# Designing a nanobody against a DUF721 protein

The target is a DUF721 domain-containing protein from Thermodesulfobacteriota.

Target sequence, possibly a single domain: MRQWKKIQEVLRAVIDISSAISTVMSRLKKLSDGHYVELLTFKKDRSIRIVKISDGELLVVESGYARERLQVAPDKLKTTLKKLIKKEFPRSNKLHLNFGEQPDS

Starting nanobody, numbered sequentially along the chain: QVQLQESGGGLVQAGGSLRLSCAGSGRLSDFYSVAWFRQAPGKEREFVSSIWKDDDFTVYRDSVKGRFTIARDNAANAVYLQMNSLKPEDTAVYYCAARRSPFSYSYWGQGTQVTVSS

Predicted complex (target, then binder):
């Protein structure tokens, strides 16, 4: 009997931490409103999620050593990510990169 | 459910000014933000400006900075968009929107037409 695993299109990647900020910035340009880009530790126990509310409005959700939501202007995002990556991913070499539609809850 | 209604649109020559108003059936100061979006024919709806609940923090699309000003009047329960130095590319239907969720805009008005002639 052949077991058929459902092939799901998975919009995920593993990236080097050195590429994290540039990759996030590039993906946000193409991201639809109400969608997110998310960085997670390899074990997926800590994350930084960037929600695109609109072209001018970003919400950064920190879930790890701290649990915070930060309203961030697009031109301040790079600086904010540098601080949060150092804080939340201090020993990471690789990160998961995820995308998706942000749930309303 | 809160309902939003825009007013103040119209026809104006390039270089002119218009003031849009957004009124709500519920208290607008209770939302995380109230914003203006616009949509030109054949184009996707785009963000213009928002005013946020805390400290009346304002956000502007780069192409309107210095020309448009968003403001809130809590006594009138209204949000305004003052549009100066209007250009033909500002021609669009302007929508008021509000977000009660921290992540997305859920309440939308019907829109008001702004037409800027050359």
């Amino acid at each position: 009997m052949r077991q058929w695993k459902k092939i799901q299109e998975v919009l995920r990647a593993v990236i080097d931490i050195s590429s994290a900020i540039s990759t996030v910035m590039s993906r946000l340009k193409k991201l639809s409103d109400g969608h997110y880009v998310e960085l997670l530790t390899f074990k997926k126990d800590r994350s930084i999620r960037i929600v695109k509310i609109s072209d001018g409005e970003l919400l950064v959700v920190e879930s790890g050593y701290a649990r915070e939501r930060l309203q961030v202007a697009p031109d301040k995002l790079k600086t904010t990510l540098k601080k949060l990556i150092k804080k939340e991913f201090p020993r990471s070499n690789k990160l998961h990169l995820n995308f998706g539609e942000q749930p309303d809850s | 459910q809160v309902q939003l209604q825009e007013s103040g649109g119209g026809l104006v020559q390039a270089g002119g000014s218009l003031r849009l108003s957004c009124a709500g059936s519920g208290r607008l100061s209770d939302f995380y933000s109230v914003a203006w979006f616009r949509q030109a024919p054949g184009k996707e709806r785009e963000f213009v400006s928002s005013i946020w609940k805390d400290d009346d923090f304002t956000v502007y699309r780069d192409s309107v900075k210095g020309r448009f000003t968003i403001a809130r009047d809590n006594a009138a329960n209204a949000v305004y968009l003052q549009m100066n130095s209007l250009k033909p590319e500002d021609t669009a239907v302007y929508y008021c929107a509000a977000r009660r969720s921290p992540f997305s805009y859920s309440y939308w008005g019907q829109g008001t037409q702004v037409t800027v002639s050359s």

All structures and outcomes here are computed rather than measured, and real binding may differ.

## CDR3 at target I53, E57 and D104

The first variant makes two substitutions in the binder's CDR3, S104Q and Y105F, and is predicted to bind far worse than the start. Originally, binder S104 hydrogen bonds to target D104, while binder Y105 lies against target I53 and E57 and hydrogen bonds to E57. The variant has no reliable placement on the target, and either substitution could be responsible.

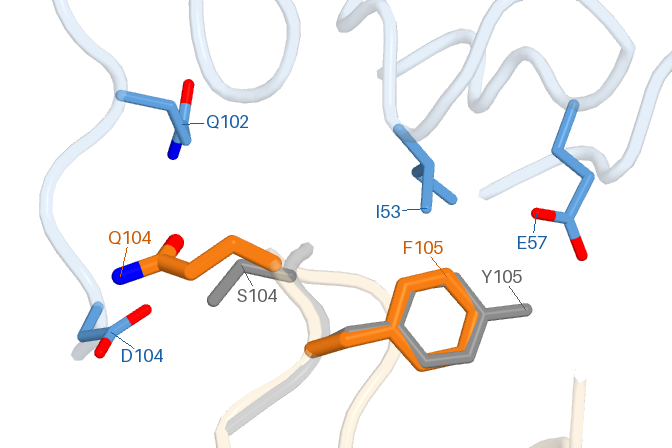
S104Q and Y105F overlaid on the earlier pose, with old side chains gray, new ones orange, and target I53, E57, Q102 and D104 blue. Each close-up shows one of several predicted models, with close polar atoms joined by dashes; some don't hold up in repeat predictions, and the text doesn't count them.

Y105G, made alone, also scores far below the starting design. Glycine has neither the ring that covers target I53 nor the hydroxyl that can bond to E57, and it may loosen the loop. The binding pose becomes uncertain.

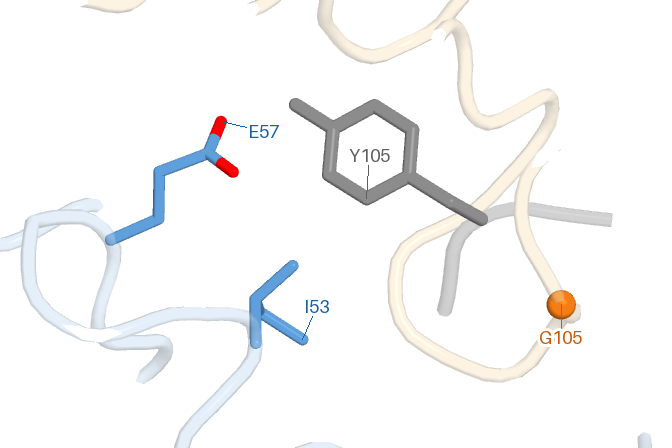
Y105G beside target I53 and E57.

With Y105A, predicted affinity is again far lower, and the start remains the best design so far. Alanine restrains the backbone more than glycine does, yet no convincing complex forms. This suggests that the missing tyrosine side chain matters more than added flexibility.

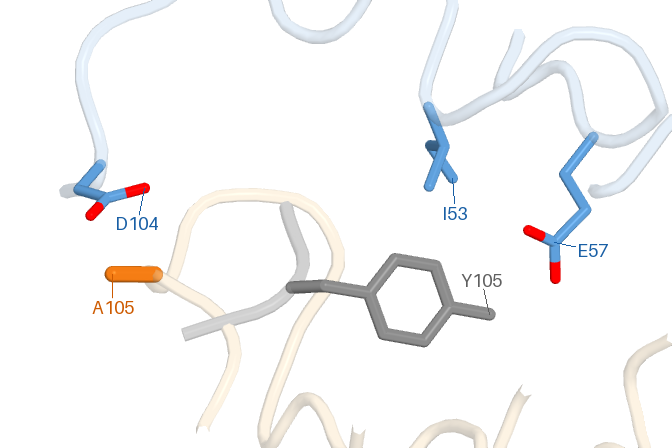
Y105A overlaid on the earlier pose, near target I53, E57 and D104.

## CDR2 and CDR3 along the target's strands

Combining W52N in CDR2 with F103Y in CDR3 is predicted to be beneficial, and both are carried forward. Binder W52 rests on target E57 and Q71 and hydrogen bonds to E57, whereas the smaller asparagine only grazes Q71. Binder Y103 keeps the phenylalanine's packing against target V51, L59 and Q102.

Elsewhere, binder R99 gains a salt bridge to target E57, and the backbone of binder F47 gains a hydrogen bond to target D55, although binder D62 comes near the similarly charged target D75. Removing the bulky tryptophan may let the interface settle differently, but neither substitution is tested alone.

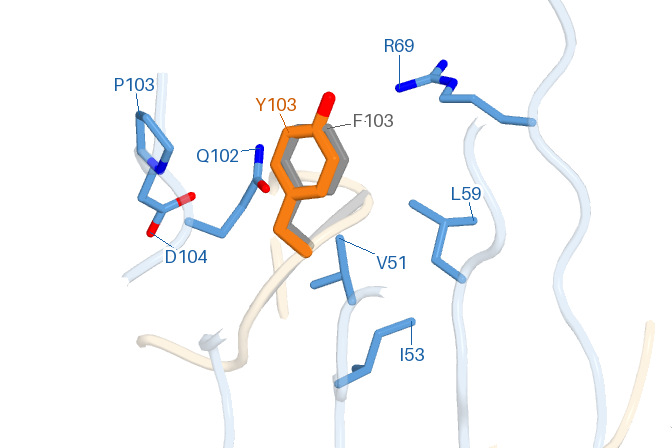
F103Y among target V51, L59, R69 and Q102.

The next variant, S50H with S101H, scores far below the best design so far. Binder H50 keeps the serine's hydrogen bond to target E57 and adds bonding and packing with Q71. Binder H101 trades a hydrogen bond to target D104 for contact with target S105. That trade, or the bulk of the rings, may be costly, but the contacts do not clearly explain so large a drop.

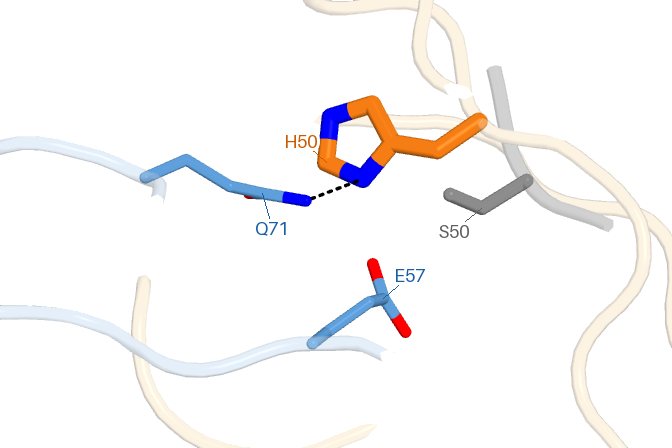
S50H beside target E57 and Q71.

Y105F, now made alone, is strongly disfavored by the calculation. Phenylalanine retains the ring that meets target I53 and lacks only the hydroxyl, yet the binder can no longer be placed reliably. The hydrogen bond to target E57 therefore appears to be a major part of the tyrosine's contribution.

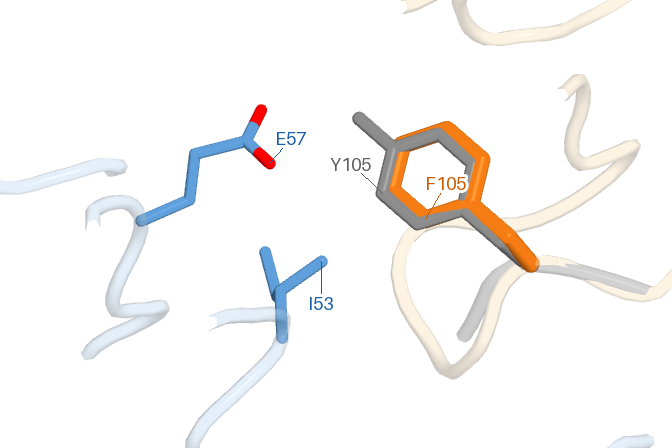
Y105F overlaid on the earlier pose, with target I53 and E57.

A variant carrying V59Y and Y103E is predicted to bind worse. Binder Y59 lies against target Q71, which the valine only brushes. Binder E103 keeps contact with target Q102 and forms a salt bridge to R69, but gives up V51 and L59. Binder K65 also pairs with target D75, while binder P102 loses its packing against target R69. The new salt bridges plausibly fail to repay the loss of an aromatic ring from a hydrophobic patch.

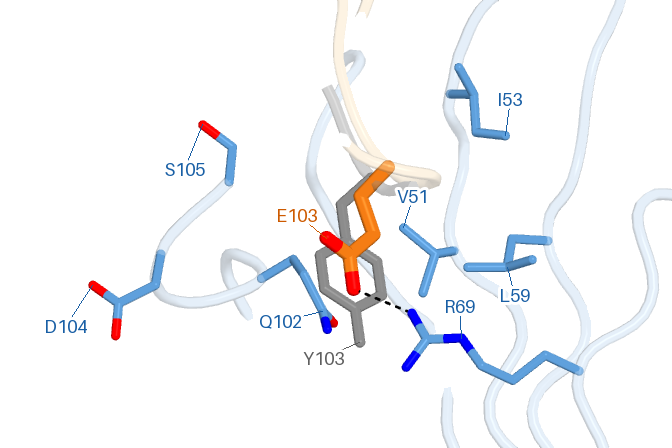
Y103E near target V51, L59, R69 and Q102.

## CDR3 between target E57 and the C-terminal loop

S104R raises predicted affinity and joins the best design so far. The binder's serine offers a hydrogen bond to target D104. Arginine turns this into a salt bridge and also hydrogen bonds to the backbone of target G34 and Q102. Its length and positively charged guanidinium group seem well suited to a site where a carboxylate lies near backbone carbonyls.

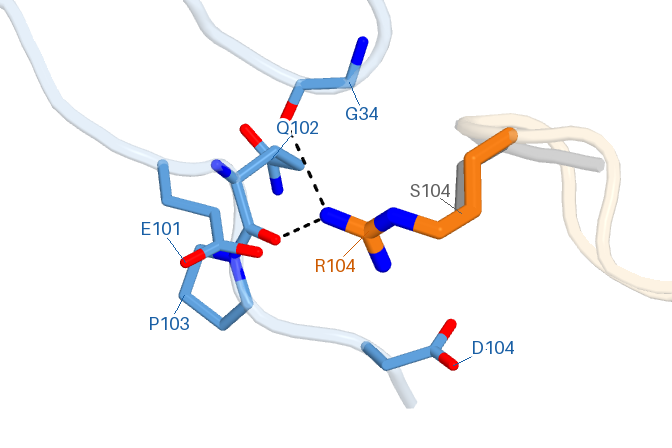
S104R with target G34, Q102 and D104.

Y105M scores below this updated design. Methionine is hydrophobic, but it only skims target I53 and E57 and cannot replace the tyrosine's hydrogen bond. The surroundings shift too: binder F47 loses its contacts with target S54, D55 and E57. New contacts from binder S33 and S50 to target E57, and from binder F57 to target Q71, apparently do not compensate.

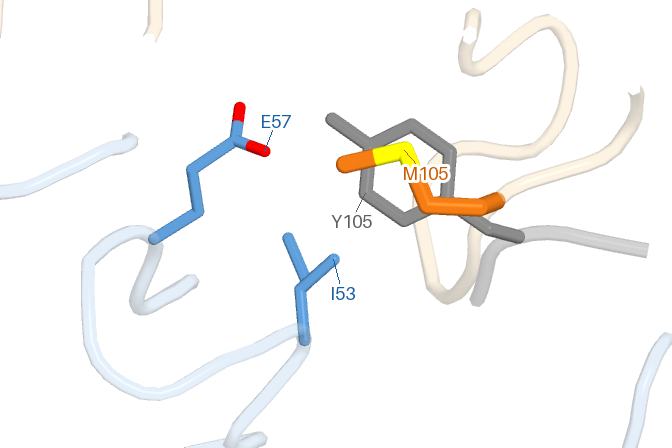
Y105M beside target I53 and E57.

## Around target E57, R69 and Q71

Introducing S50K and N52K together is predicted to be strongly deleterious. Before the change, binder S50 hydrogen bonds to target E57 and binder N52 sits at the edge of target Q71; afterward, no dependable pose emerges. Lysines might seem natural partners for a glutamate, but binder R99 already pairs with it, and more long, positive side chains may crowd and repel one another.

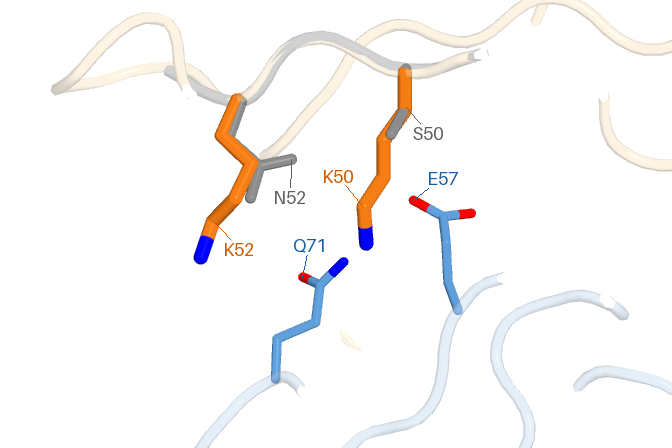
S50K and N52K overlaid on the earlier pose, near target E57 and Q71.

For Y103F with Y105P, predicted affinity is far lower. In the best design so far, binder Y103 now hydrogen bonds to target R69, a bond that phenylalanine cannot make. Proline removes the binder's tyrosine from target I53 and E57 and constrains the backbone. The resulting pose is uncertain, and the earlier results at position 105 make proline the likelier cause.

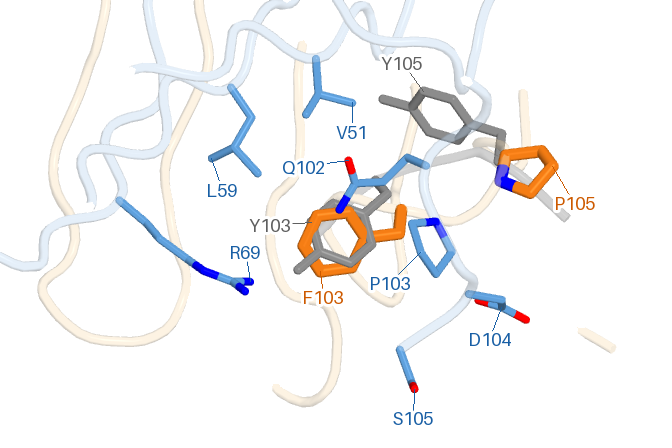
Y103F and Y105P, with target V51, L59, R69 and Q102.

Pairing N52L with Y103F is predicted to be neutral, and neither is kept. Binder L52 makes fuller contact with target Q71, while binder F103 stays against target V51, L59 and Q102 but loses the bond to R69. The ring at 103 seems to matter more than its hydroxyl, although a gain from leucine could be masking a loss.

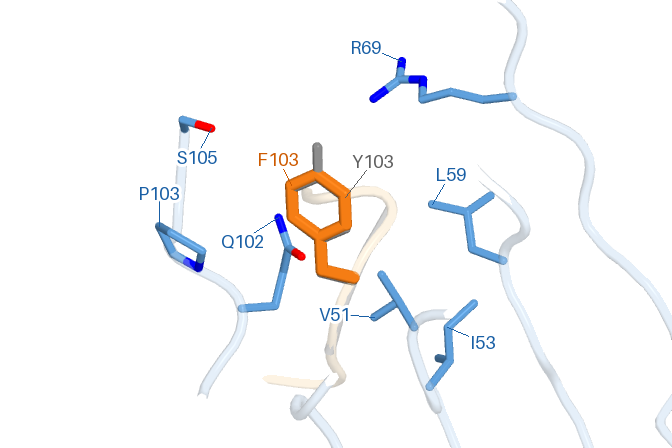
Y103F among target V51, L59, R69 and Q102.

The calculation disfavors N52D with P102F. Binder D52, like the asparagine, makes only glancing contact with target Q71. Binder F102 leans on target R69, where proline lightly touches I53, L59 and R69. The contacts leave the decline unexplained; an added negative charge near target E57 or the loss of proline's rigidity could contribute.

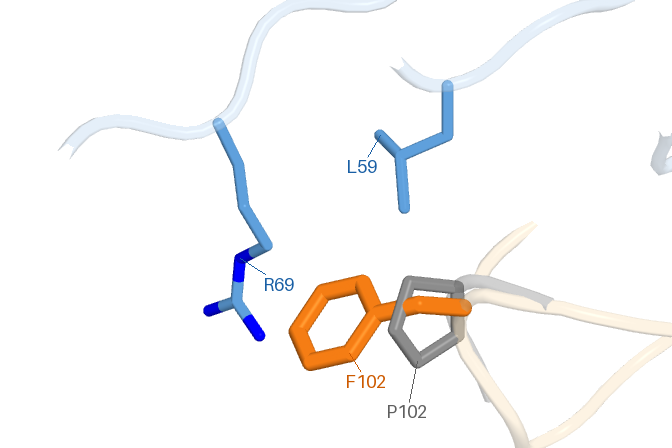
P102F beside target L59 and R69.

The variant with F57I and V59Y is predicted to bind better and becomes the best design so far. Binder position 57 has no persistent target contact with either side chain. Binder V59 scarcely reaches target G56 and Q71, but tyrosine lies along Q71 and V72 and hydrogen bonds to the Q71 backbone.

These contacts point to V59Y, though an indirect effect of F57I cannot be excluded. They also suggest that Y103E was the liability when V59Y appeared earlier.

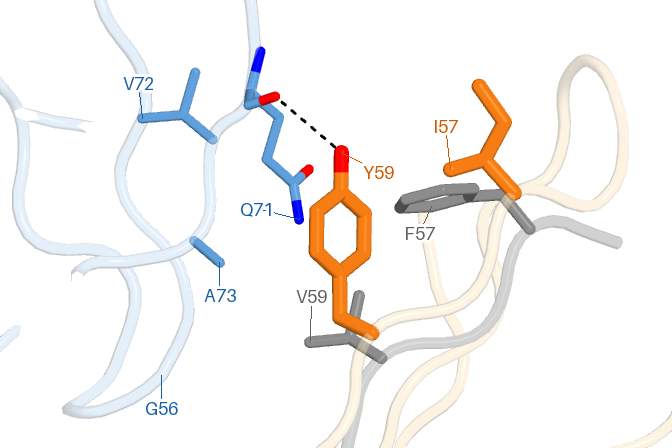
V59Y and F57I, with target G56, Q71, V72 and A73.

## The aromatic and charged residues of CDR3

P102V with Y105R scores far below the best design so far. Binder P102 has only light contacts to lose, whereas binder Y105 sits against target I53 and bonds to E57. Arginine could in principle pair with that glutamate, but the complex cannot be modelled with confidence. A complementary charge is probably no replacement for the tyrosine, although valine may also alter the loop.

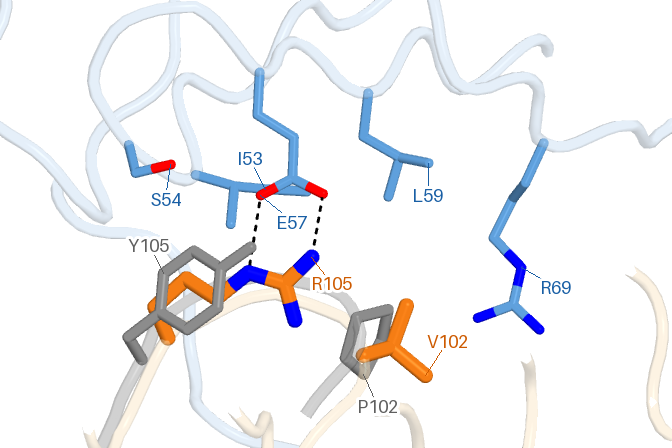
P102V and Y105R near target I53, E57, L59 and R69.

Together, R99Y and Y103F give a much lower predicted affinity. Binder R99 rests on target I53, forms a salt bridge with E57 and hydrogen bonds to Q71, while binder Y103 bonds to target R69. The variant has no well-defined pose. Because Y103F is tolerated alongside N52L, replacing the arginine is the more likely cause.

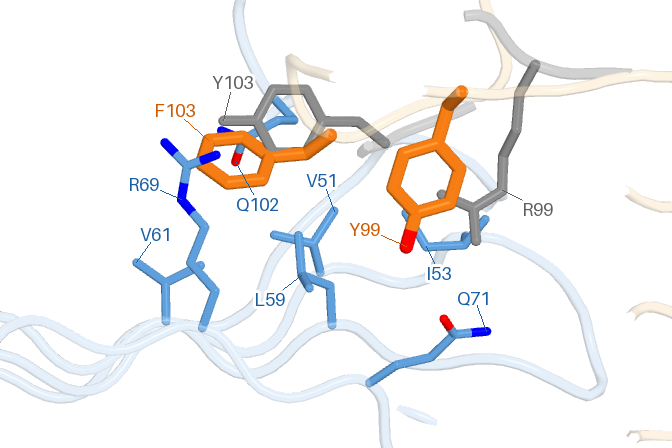
R99Y and Y103F with target I53, L59, R69 and Q71.

N52S combined with R104D is predicted to bind far worse. Binder N52 by now hydrogen bonds to target Q71, and the shorter serine makes no lasting contact. At binder position 104, aspartate gives up the bonds to the backbone of target G34 and Q102 and puts a negative charge beside the target's own D104. Turning attraction into repulsion probably explains much of the loss, despite a new contact between binder Y59 and target A73.

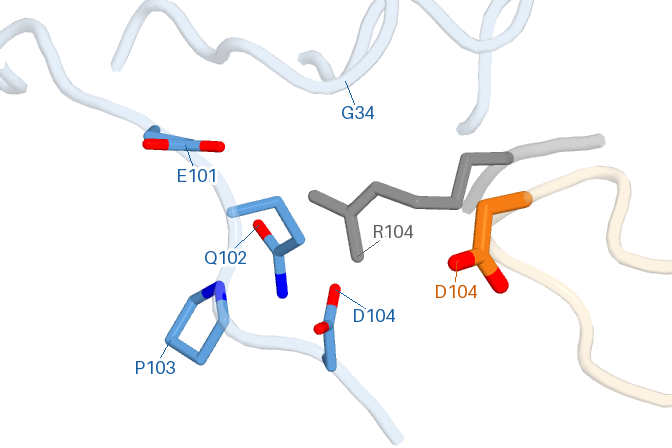
R104D near target G34, Q102 and D104.

## The whole interface

The best design overall carries W52N, F57I, V59Y, F103Y and S104R. It is predicted to bind far better than the start, and its interface is modelled with confidence.

Final sequence: QVQLQESGGGLVQAGGSLRLSCAGSGRLSDFYSVAWFRQAPGKEREFVSSINKDDDITYYRDSVKGRFTIARDNAANAVYLQMNSLKPEDTAVYYCAARRSPYRYSYWGQGTQVTVSS

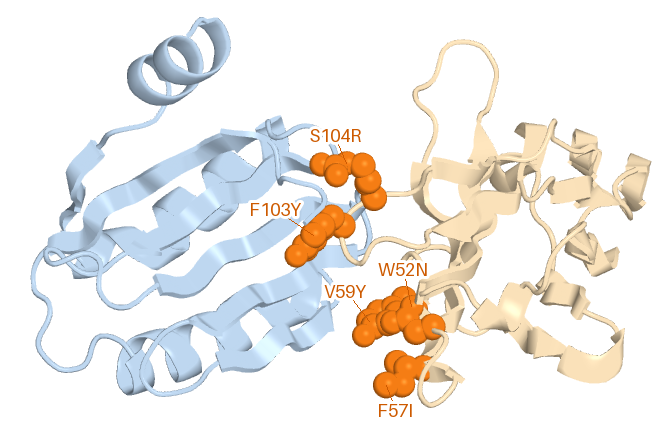
The final complex, with the target pale blue, the binder pale orange and side chains that differ from the start as orange spheres.

The predictions favor a binder that surrounds target E57 with suitable partners: tyrosine at 105, arginine at 99 and a small serine at 50, with the first two also covering target I53. They favor an aromatic ring at binder 103 over target V51 and L59, and arginine at binder 104 facing target D104. Along target Q71, the favored design has tyrosine at binder 59 and asparagine at 52, where leucine also appears tolerated. Binder framework residues F37, F47 and R61 support the interface around target S54 to E57, but no variant tests them.

The clearest thing to avoid is replacing binder Y105, even with phenylalanine. Evidence from paired substitutions also argues against acidic residues at binder 103 or 104, bulky residues at 50, and the loss of R99. Added charge is favored where it extends an existing polar contact, as at 104, and appears unhelpful where it displaces a well-packed ring.